# Worked Problems in Fitting a Nanobody to a Mixed Protein Surface

## The chemical problem

How can one small paratope satisfy a surface that is greasy, basic and acidic all at once? That is the question posed by this site on a bacterial plasmid stabilization protein, where hydrophobic side chains lie among lysines and glutamates. The binder is a nanobody, which meets the target through three loops, CDR1, CDR2 and CDR3. Every structure and every outcome below is computed; nothing here has been measured.

Target sequence: MIEIVWGPRFKRAYKKKLKQYPEIKQQLSAALNLFAKNPYHPLLKTHKLGGPLKWNYAFSLGYDLRVVFKFLDKEEVFLETIGTHEEVY

Starting binder sequence: QVQLQESGGGLVQPGGSLRLSCAASGFTVDDYMMGWFRQAPGKEREFVAASIPGGLFTNYADSVKGRFTISTDNAKNTVYLQMNSLNSGDTAVYYCAASDIIRWRGRRPSYYNYWGQGTQVTVSS

The two are predicted to dock like this:
């Protein structure tokens, strides 16, 4: 299983989103359980980003939210931030 | 400087309950990954429970799931472990642990930088 490290920007952004949308708590928990087993699980819709974010990936959390992350190594990832398409890109 | 102080251990009959407390200073528990571990004589320290800030996720060892509950009181800067339906396999020294680096699984002792001195829990008939 992959270990998932929370970045400080992700922690702050998640706390703000949780206050606005309490239901994302369960959505994120379910997504991270799938992610830990397989970062490319089809339900996550994980994809590589481009341009200034070319070293990053994103997976979906609900229709409008995504989590931006990077690999630290083959067994560890670092969560960068969470937000809507407009907030992230 | 970070300090963790456990309390609430003791002798209890099988089926009984205890609540452990971990008072923290030098940091805010809501900003840290908080964990409970235990160690029986002659055994390695084993994972019991972990809490990720904001109540996002609590993680439990299979042997305690459904019987133990980790919780946090931010006003007191304290983490609790409510232990119900205790049995002899729960006899151990219980340790509170903390890390400023949050890991989703949080199960390895090496993930934690700060440790309390431990509190003894003894379950005997």
């Amino acid at each position: 299983m992959i270990e998932i490290v929370w970045g400080p920007r992700f922690k702050r952004a998640y706390k703000k989103k949780l206050k606005q949308y309490p239901e994302i708590k369960q959505q994120l928990s379910a997504a991270l359980n799938l992610f830990a087993k397989n970062p490319y699980h089809p339900l996550l819709k994980t994809h590589k980003l481009g341009g200034p974010l070319k070293w990053n990936y994103a997976f979906s959390l609900g229709y409008d939210l995504r989590v931006v992350f990077k690999f630290l190594d083959k067994e560890e990832v670092f969560l960068e931030t969470i937000g809507t398409h407009e907030e992230v890109y | 400087q970070v300090q963790l102080q456990e309390s609430g251990g003791g002798l209890v009959q099988p089926g009984g309950s205890l609540r452990l407390s971990c008072a923290a200073s030098g940091f805010t528990v809501d900003d840290y990954m908080m964990g409970w571990f235990r160690q029986a004589p002659g055994k390695e320290r084993e994972f019991v429970a972990a809490s990720i800030p904001g109540g996002l996720f609590t993680n439990y060892a299979d042997s305690v799931k459904g019987r133990f509950t980790i919780s946090t009181d931010n006003a007191k800067n304290t983490v609790y472990l409510q232990m119900n339906s205790l049995n002899s396999g729960d006899t151990a020294v219980y340790y509170c642990a903390a890390s400023d680096i949050i890991r989703w699984r949080g199960r390895r002792p090496s993930y934690y930088n700060y440790w309390g001195q431990g509190t003894q829990v003894t379950v005997s008939s």

On the target, one strand supplies E3, I4, V5 and W6, and another supplies E76. Nearby helices add the lysines K11, K15 and K25, the hydrophobic L28 and L32, and the polar S29 and N33. A binder side chain may therefore need to be greasy, charged or polar depending on which neighbor it meets. Each problem changes the template, meaning the best design so far, which at first is the starting nanobody.

## I102E

Problem: Residue 102 of the binder lies in CDR3. The edit I102E replaces a hydrophobic side chain with an acidic one. Does a negative charge suit a site that contains lysines?

Solution: The I102E variant ranks lower than the template, which stays unchanged. I102 packs against target W6 and K11, and its backbone hydrogen-bonds with the backbone of W6. E102 keeps that backbone bond and forms a salt bridge with K11, but its packing on W6 is gone. The likely reason is that a charged side chain is a poor partner for the greasy face of tryptophan.

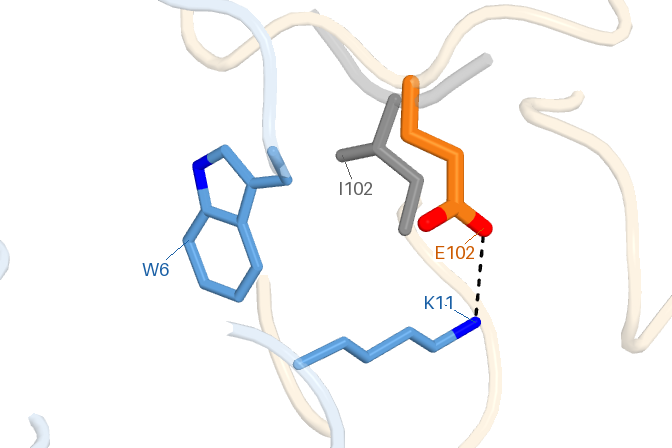
Close-up of I102E with target residues W6 and K11; the old side chain is gray, the new one orange and the target's residues blue. Only one of the repeated predictions is pictured each time, with dashes for its possible hydrogen bonds; the text counts only contacts that most of the models share.

## W104R

Problem: W104 is also in CDR3. The edit W104R exchanges a large aromatic ring system for a long, positively charged chain. What happens to the fit?

Solution: This variant is predicted to bind far worse, so W104 remains. In the template, W104 packs on target I4, W6, S29 and L32, its side chain hydrogen-bonds to N33, and its backbone bonds to E3 and I4. With R104, the model no longer settles on a trustworthy arrangement, so no new contacts can be read. Arginine's charge is probably ill suited to a largely hydrophobic pocket.

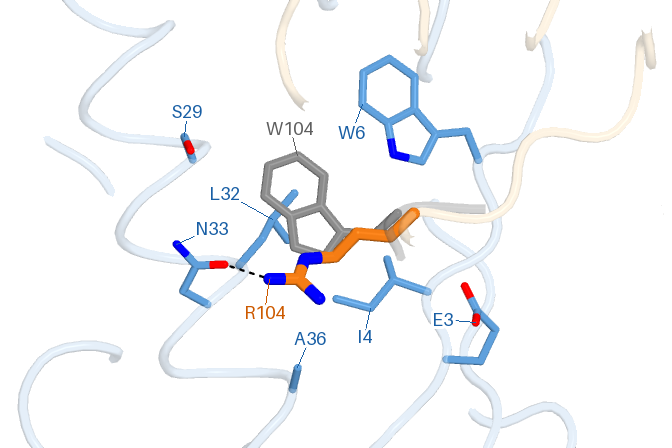
Close-up of W104R with target residues E3, I4, W6, S29, L32, N33 and A36.

## D30W

Problem: D30 sits in CDR1. The edit D30W removes a small acidic side chain and installs a bulky aromatic one. Is the extra surface worth the lost charge?

Solution: By prediction it is not: D30W ranks lower, and the template keeps D30. The aspartate makes only marginal contact with target K15, whereas W30 packs against that lysine. The added contact does not explain the drop. Losing a negative charge close to a lysine may contribute.

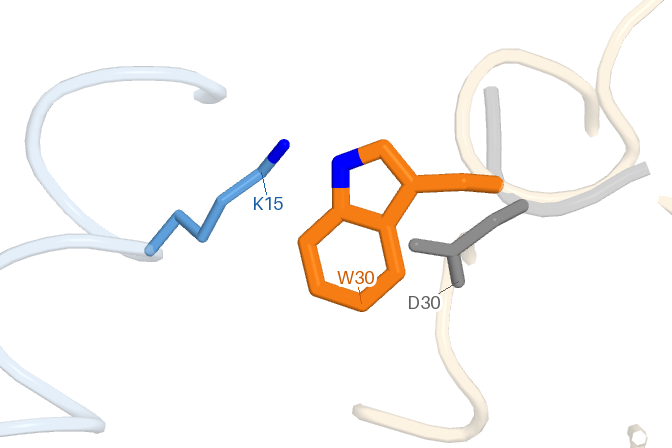
Close-up of D30W with target residue K15.

## I101N

Problem: In CDR3, next to I102, the edit I101N turns a hydrophobic side chain into a polar amide of similar size. How much does greasiness count here?

Solution: I101N is predicted to bind worse and is not carried forward. I101 has only a slight contact with target V5, and N101 has no lasting contact at all. Elsewhere, the binder's W104 loses its packing on W6. A polar amide is probably a weaker match than isoleucine for this hydrophobic neighborhood.

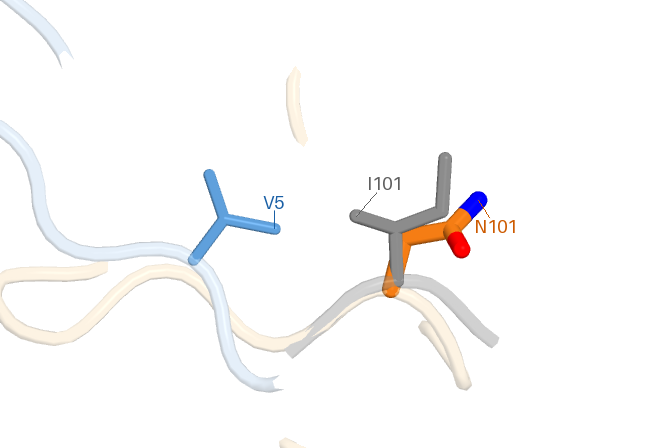
Close-up of I101N with target residue V5.

## R103K

Problem: R103 belongs to CDR3. The edit R103K retains the positive charge but changes the group that carries it. Are the two basic residues interchangeable?

Solution: They are not equivalent in the model, where the lysine variant ranks lower and R103 stays. R103 packs on target E3 and forms a salt bridge with E76. K103 does both of these things and also packs on V5. The listed contacts therefore give no explanation for the loss.

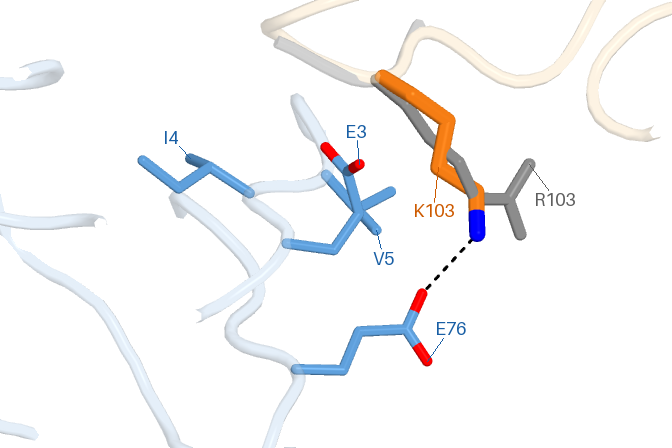
Close-up of R103K with target residues E3, I4, V5 and E76.

## W104F and Y111I

Problem: Two CDR3 edits arrive together. W104F keeps an aromatic ring but makes it smaller, and Y111I swaps an aromatic residue with a hydroxyl for an aliphatic one. Can smaller hydrophobic groups serve?

Solution: The pair is predicted to bind worse, and neither edit enters the template. F104 still packs on target I4 and L32 and touches N33, but it loses W104's packing on W6 and S29, its side-chain hydrogen bond to N33 and its backbone bond to E3. Y111 packs on E3, while I111 has no stable contact. The binder's R105 also loses its backbone bond to E3. Lost size and polarity may both matter, but the pair cannot show which edit costs more.

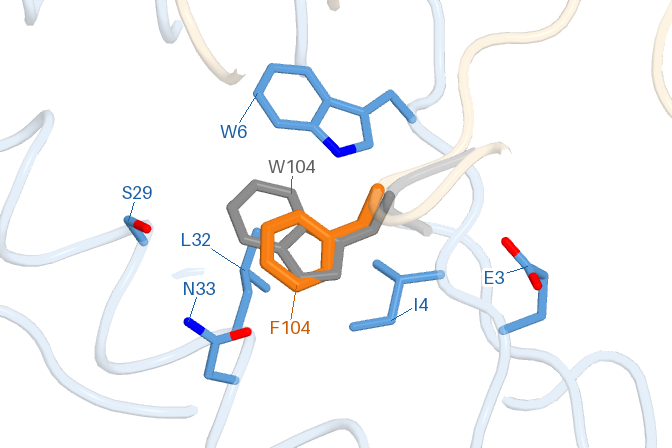
Close-up of W104F with target residues E3, I4, W6, S29, L32 and N33.

## L56I and R103G

Problem: L56I, in CDR2, exchanges one aliphatic side chain for a branched relative. R103G, in CDR3, removes a charged side chain entirely. What does the combination do?

Solution: This variant ranks far lower, leaving the template as it was. L56 packs on target W6 and Y14, while R103 packs on E3 and pairs with E76. The edited complex has no reliable predicted arrangement, so its contacts cannot be compared. Glycine's lack of a side chain could be part of the trouble, though the two edits are not separated.

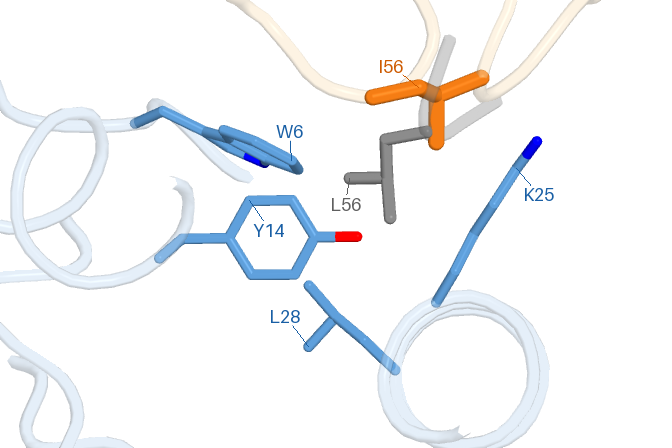
Close-up of L56I with target residues W6, Y14, K25 and L28.

## G54S and R103S

Problem: G54S adds a small hydroxyl-bearing side chain in CDR2, and R103S replaces a long basic chain in CDR3 with a short polar one. Does the binder tolerate both?

Solution: The double variant is predicted to bind far worse and is set aside. G54 has no steady contact with the target, whereas R103 packs on E3 and forms the salt bridge with E76. Again the model finds no dependable placement. Serine cannot replace arginine's charge, which is a possible reason, but the fault cannot be assigned to either edit.

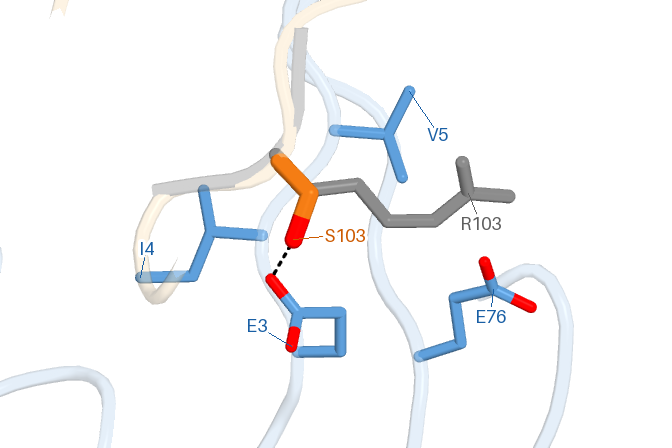
Close-up of R103S with target residues E3, I4, V5 and E76.

## D31V

Problem: D31 is in CDR1. The edit D31V puts a neutral, hydrophobic side chain where an acid was. Which does this corner of the target prefer?

Solution: The acid is preferred, since D31V ranks lower and the template retains D31. The aspartate forms a salt bridge with target K15, and its backbone hydrogen-bonds to K11. V31 keeps only a faint contact with K11. The simplest inference is that valine has no charge to offer the lysines.

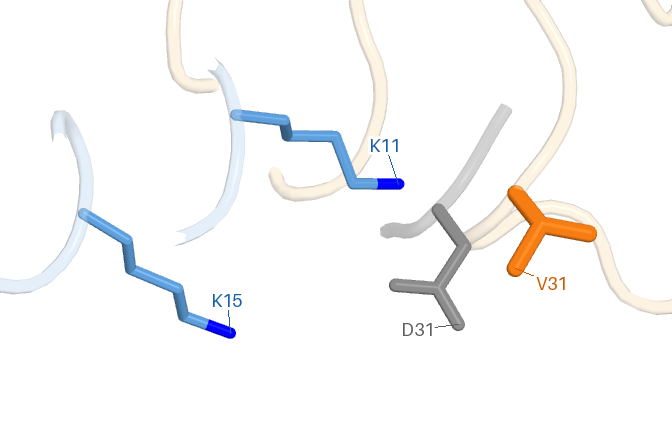
Close-up of D31V with target residues K11 and K15.

## Y111L

Problem: This CDR3 edit, Y111L, stands alone. It removes both an aromatic ring and a hydroxyl while keeping a hydrophobic side chain. Is that enough?

Solution: Y111L is predicted to bind worse, so Y111 remains. Y111 packs on target E3, and L111 makes no steady contact. In CDR2, G54 gains a backbone bond to K25 and L56 gains one to S29 along with packing there, but L56 loses Y14 and W104 loses W6. Leucine probably cannot offer the glutamate what tyrosine's polar, aromatic side chain does.

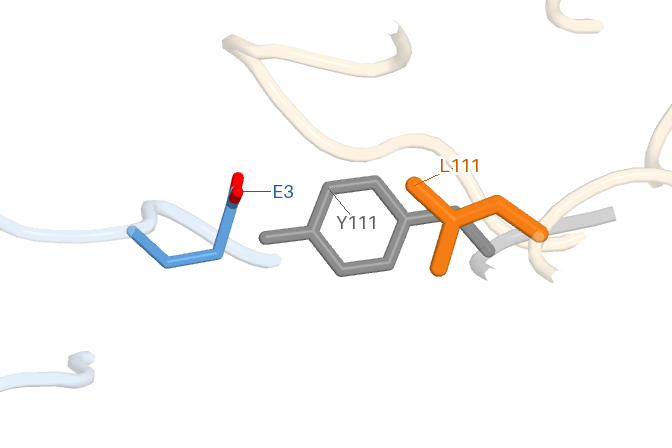
Close-up of Y111L with target residue E3.

## F57R

Problem: F57 lies in CDR2. The edit F57R replaces a hydrophobic ring with a long, charged side chain that can hydrogen-bond. Which suits the local surface?

Solution: F57R ranks far higher and becomes part of the template. F57 packs on target S29, while the side chain of R57 hydrogen-bonds to N33. New backbone bonds also appear from G54 to K25, L56 to S29 and G106 to E3, although R103 loses its salt bridge with E76. A plausible reason is that arginine matches this polar patch better than phenylalanine does.

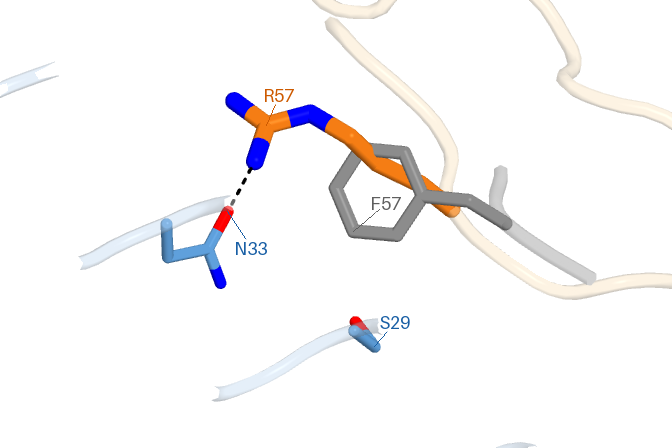
Close-up of F57R with target residues S29 and N33.

## R105P and Y111V

Problem: Both edits fall in CDR3. R105P introduces a rigid residue in place of a flexible basic one, and Y111V trades an aromatic side chain for a small aliphatic one. How does the loop respond?

Solution: The pair is predicted to bind far worse, and the template keeps R105 and Y111. R105 packs on target M1 and E3 and has a backbone bond to E3; P105 retains only packing on E3. V111 loses Y111's contact with E3. W104 also gives up its backbone bond to E3 and its packing on I4, despite a few new CDR2 contacts with W6, L28 and L32. Proline's rigidity may disturb the loop, but the edits' effects remain mixed.

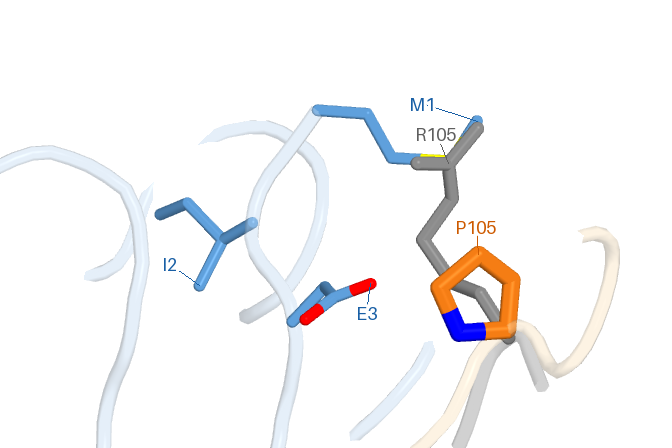
Close-up of R105P with target residues M1, I2 and E3.

## R105S

Problem: The same CDR3 position now receives a different edit on its own. R105S replaces a long basic side chain with a short hydroxyl-bearing one. Is reach or compact polarity more useful?

Solution: R105S ranks higher and joins F57R in the template. R105's packing on target M1 and E3 disappears, but the backbone bond to E3 survives and the serine side chain adds its own hydrogen bond to E3. R103 regains its salt bridge with E76, while G106 loses its backbone bond to E3. Serine's small polar group probably suits the glutamate well.

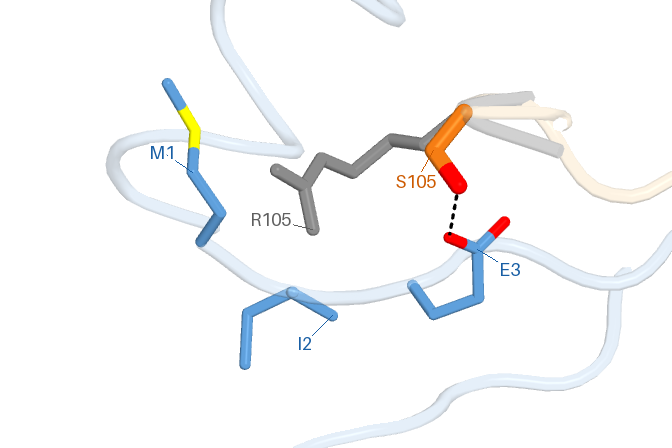
Close-up of R105S with target residues M1, I2 and E3.

## P53A and R103Y

Problem: P53A, in CDR2, replaces a rigid residue with a small, less constrained one. R103Y, in CDR3, replaces a positive charge with a polar aromatic ring. What is the joint effect?

Solution: Together they are predicted to bind better, and both are carried forward. P53 has no steady contact, whereas A53 packs on target W6. R103's salt bridge with E76 is lost, but Y103 keeps packing on E3 and adds V5. G54 loses its backbone bond to K25, and I102 its packing on K11. Tyrosine's aromatic surface may suit V5, but the gain cannot be divided between the edits.

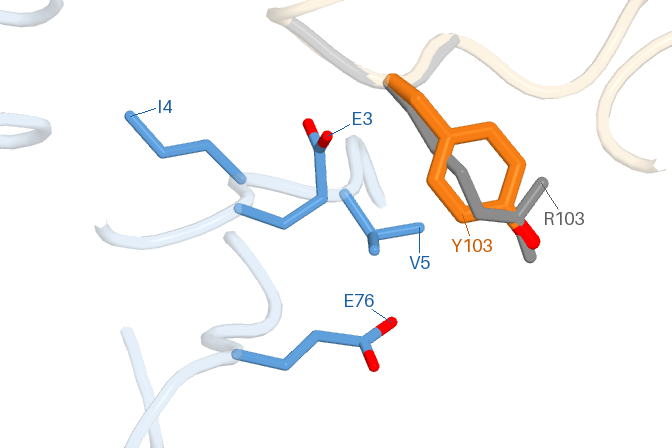
Close-up of R103Y with target residues E3, I4, V5 and E76.

## Y32W

Problem: Y32 is in CDR1. The edit Y32W enlarges the aromatic system and removes the tyrosine hydroxyl. Does more ring mean a better fit?

Solution: Y32W ranks about level with the template, which therefore keeps Y32. Both side chains only graze target K11, which fits the small effect. The binder's D100 gains a salt bridge with K11, yet this brings no clear predicted benefit.

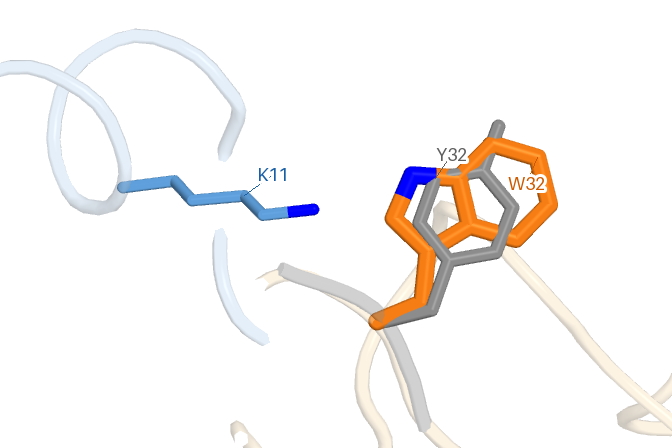
Close-up of Y32W with target residue K11.

## L56N

Problem: At CDR2 position 56, the edit L56N substitutes a polar amide for a hydrophobic side chain. Does polarity help here?

Solution: The asparagine variant ranks lower, and L56 stays. L56 packs on target W6, K25 and S29 and has a backbone bond to S29. N56 keeps the backbone bond and the packing on K25 but loses W6 and S29. The probable cost is hydrophobic contact with the tryptophan.

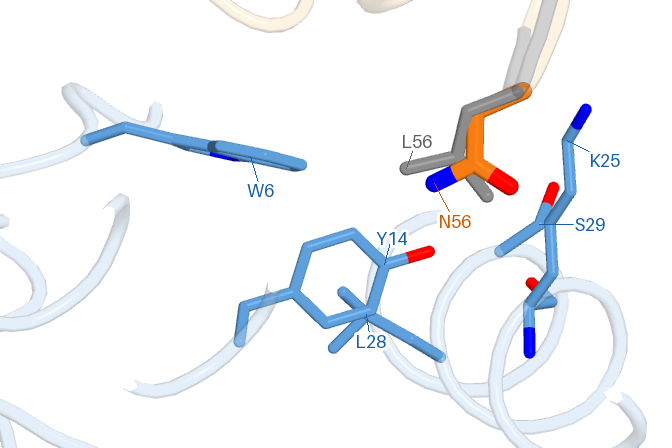
Close-up of L56N with target residues W6, Y14, K25, L28 and S29.

## W104I

Problem: The edit W104I returns to the CDR3 tryptophan, replacing it with a smaller aliphatic residue. Can greasiness alone fill the role?

Solution: W104I is predicted to bind worse, so the template keeps its tryptophan. I104 retains both backbone bonds, to target E3 and I4, and packs on I4, W6 and L32. It loses the packing on S29 and the side-chain hydrogen bond to N33. New CDR2 contacts with K25, Y14 and L28 do not make up the difference. Isoleucine is smaller and has no polar group to replace tryptophan's.

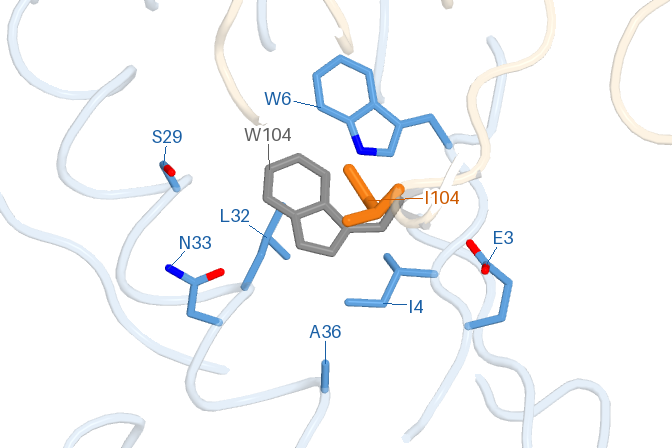
Close-up of W104I with target residues E3, I4, W6, S29, L32, N33 and A36.

## The finished design

The best design carries P53A, F57R, R103Y and R105S, and ranks far higher than the starting nanobody.

Final binder sequence: QVQLQESGGGLVQPGGSLRLSCAASGFTVDDYMMGWFRQAPGKEREFVAASIAGGLRTNYADSVKGRFTISTDNAKNTVYLQMNSLNSGDTAVYYCAASDIIYWSGRRPSYYNYWGQGTQVTVSS

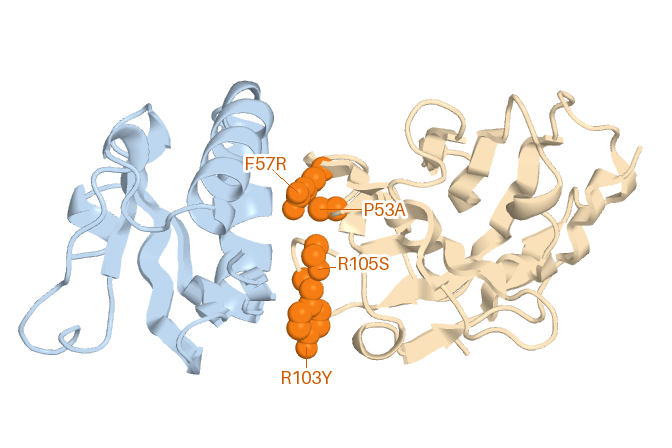
The whole final complex, with the target pale blue, the binder pale orange and the side chains that differ from the start shown as orange spheres.

## What this target wants from a binder

The predictions favor a large aromatic anchor at binder position 104. Tryptophan spans target I4, W6, S29 and L32 and also bonds to N33; isoleucine and arginine each rank lower alone, as does phenylalanine when paired with Y111I. Around this anchor, hydrophobic side chains are favored at 56, 101 and 102. An acid at 102 ranks lower even though it pairs with K11.

The edges call for other chemistry. An acid at 31 suits K15, and keeping the acid at 30 is also favored, though less clearly explained. Arginine at 57 suits the polar patch at N33. Near E3, the predictions favor serine at 105 and tyrosine at 111, where leucine alone ranks lower and isoleucine and valine appear only in losing pairs.

Position 103 needs more caution. Tyrosine succeeds alongside P53A, lysine alone ranks lower than arginine, and glycine and serine appear only in pairs that fare far worse. The things to avoid are polar or charged replacements in the greasy center, an uncharged residue at 31, and proline at 105, with the doubt that proline was tried only beside Y111V. A new contact is not enough by itself: several variants gain one and still rank lower.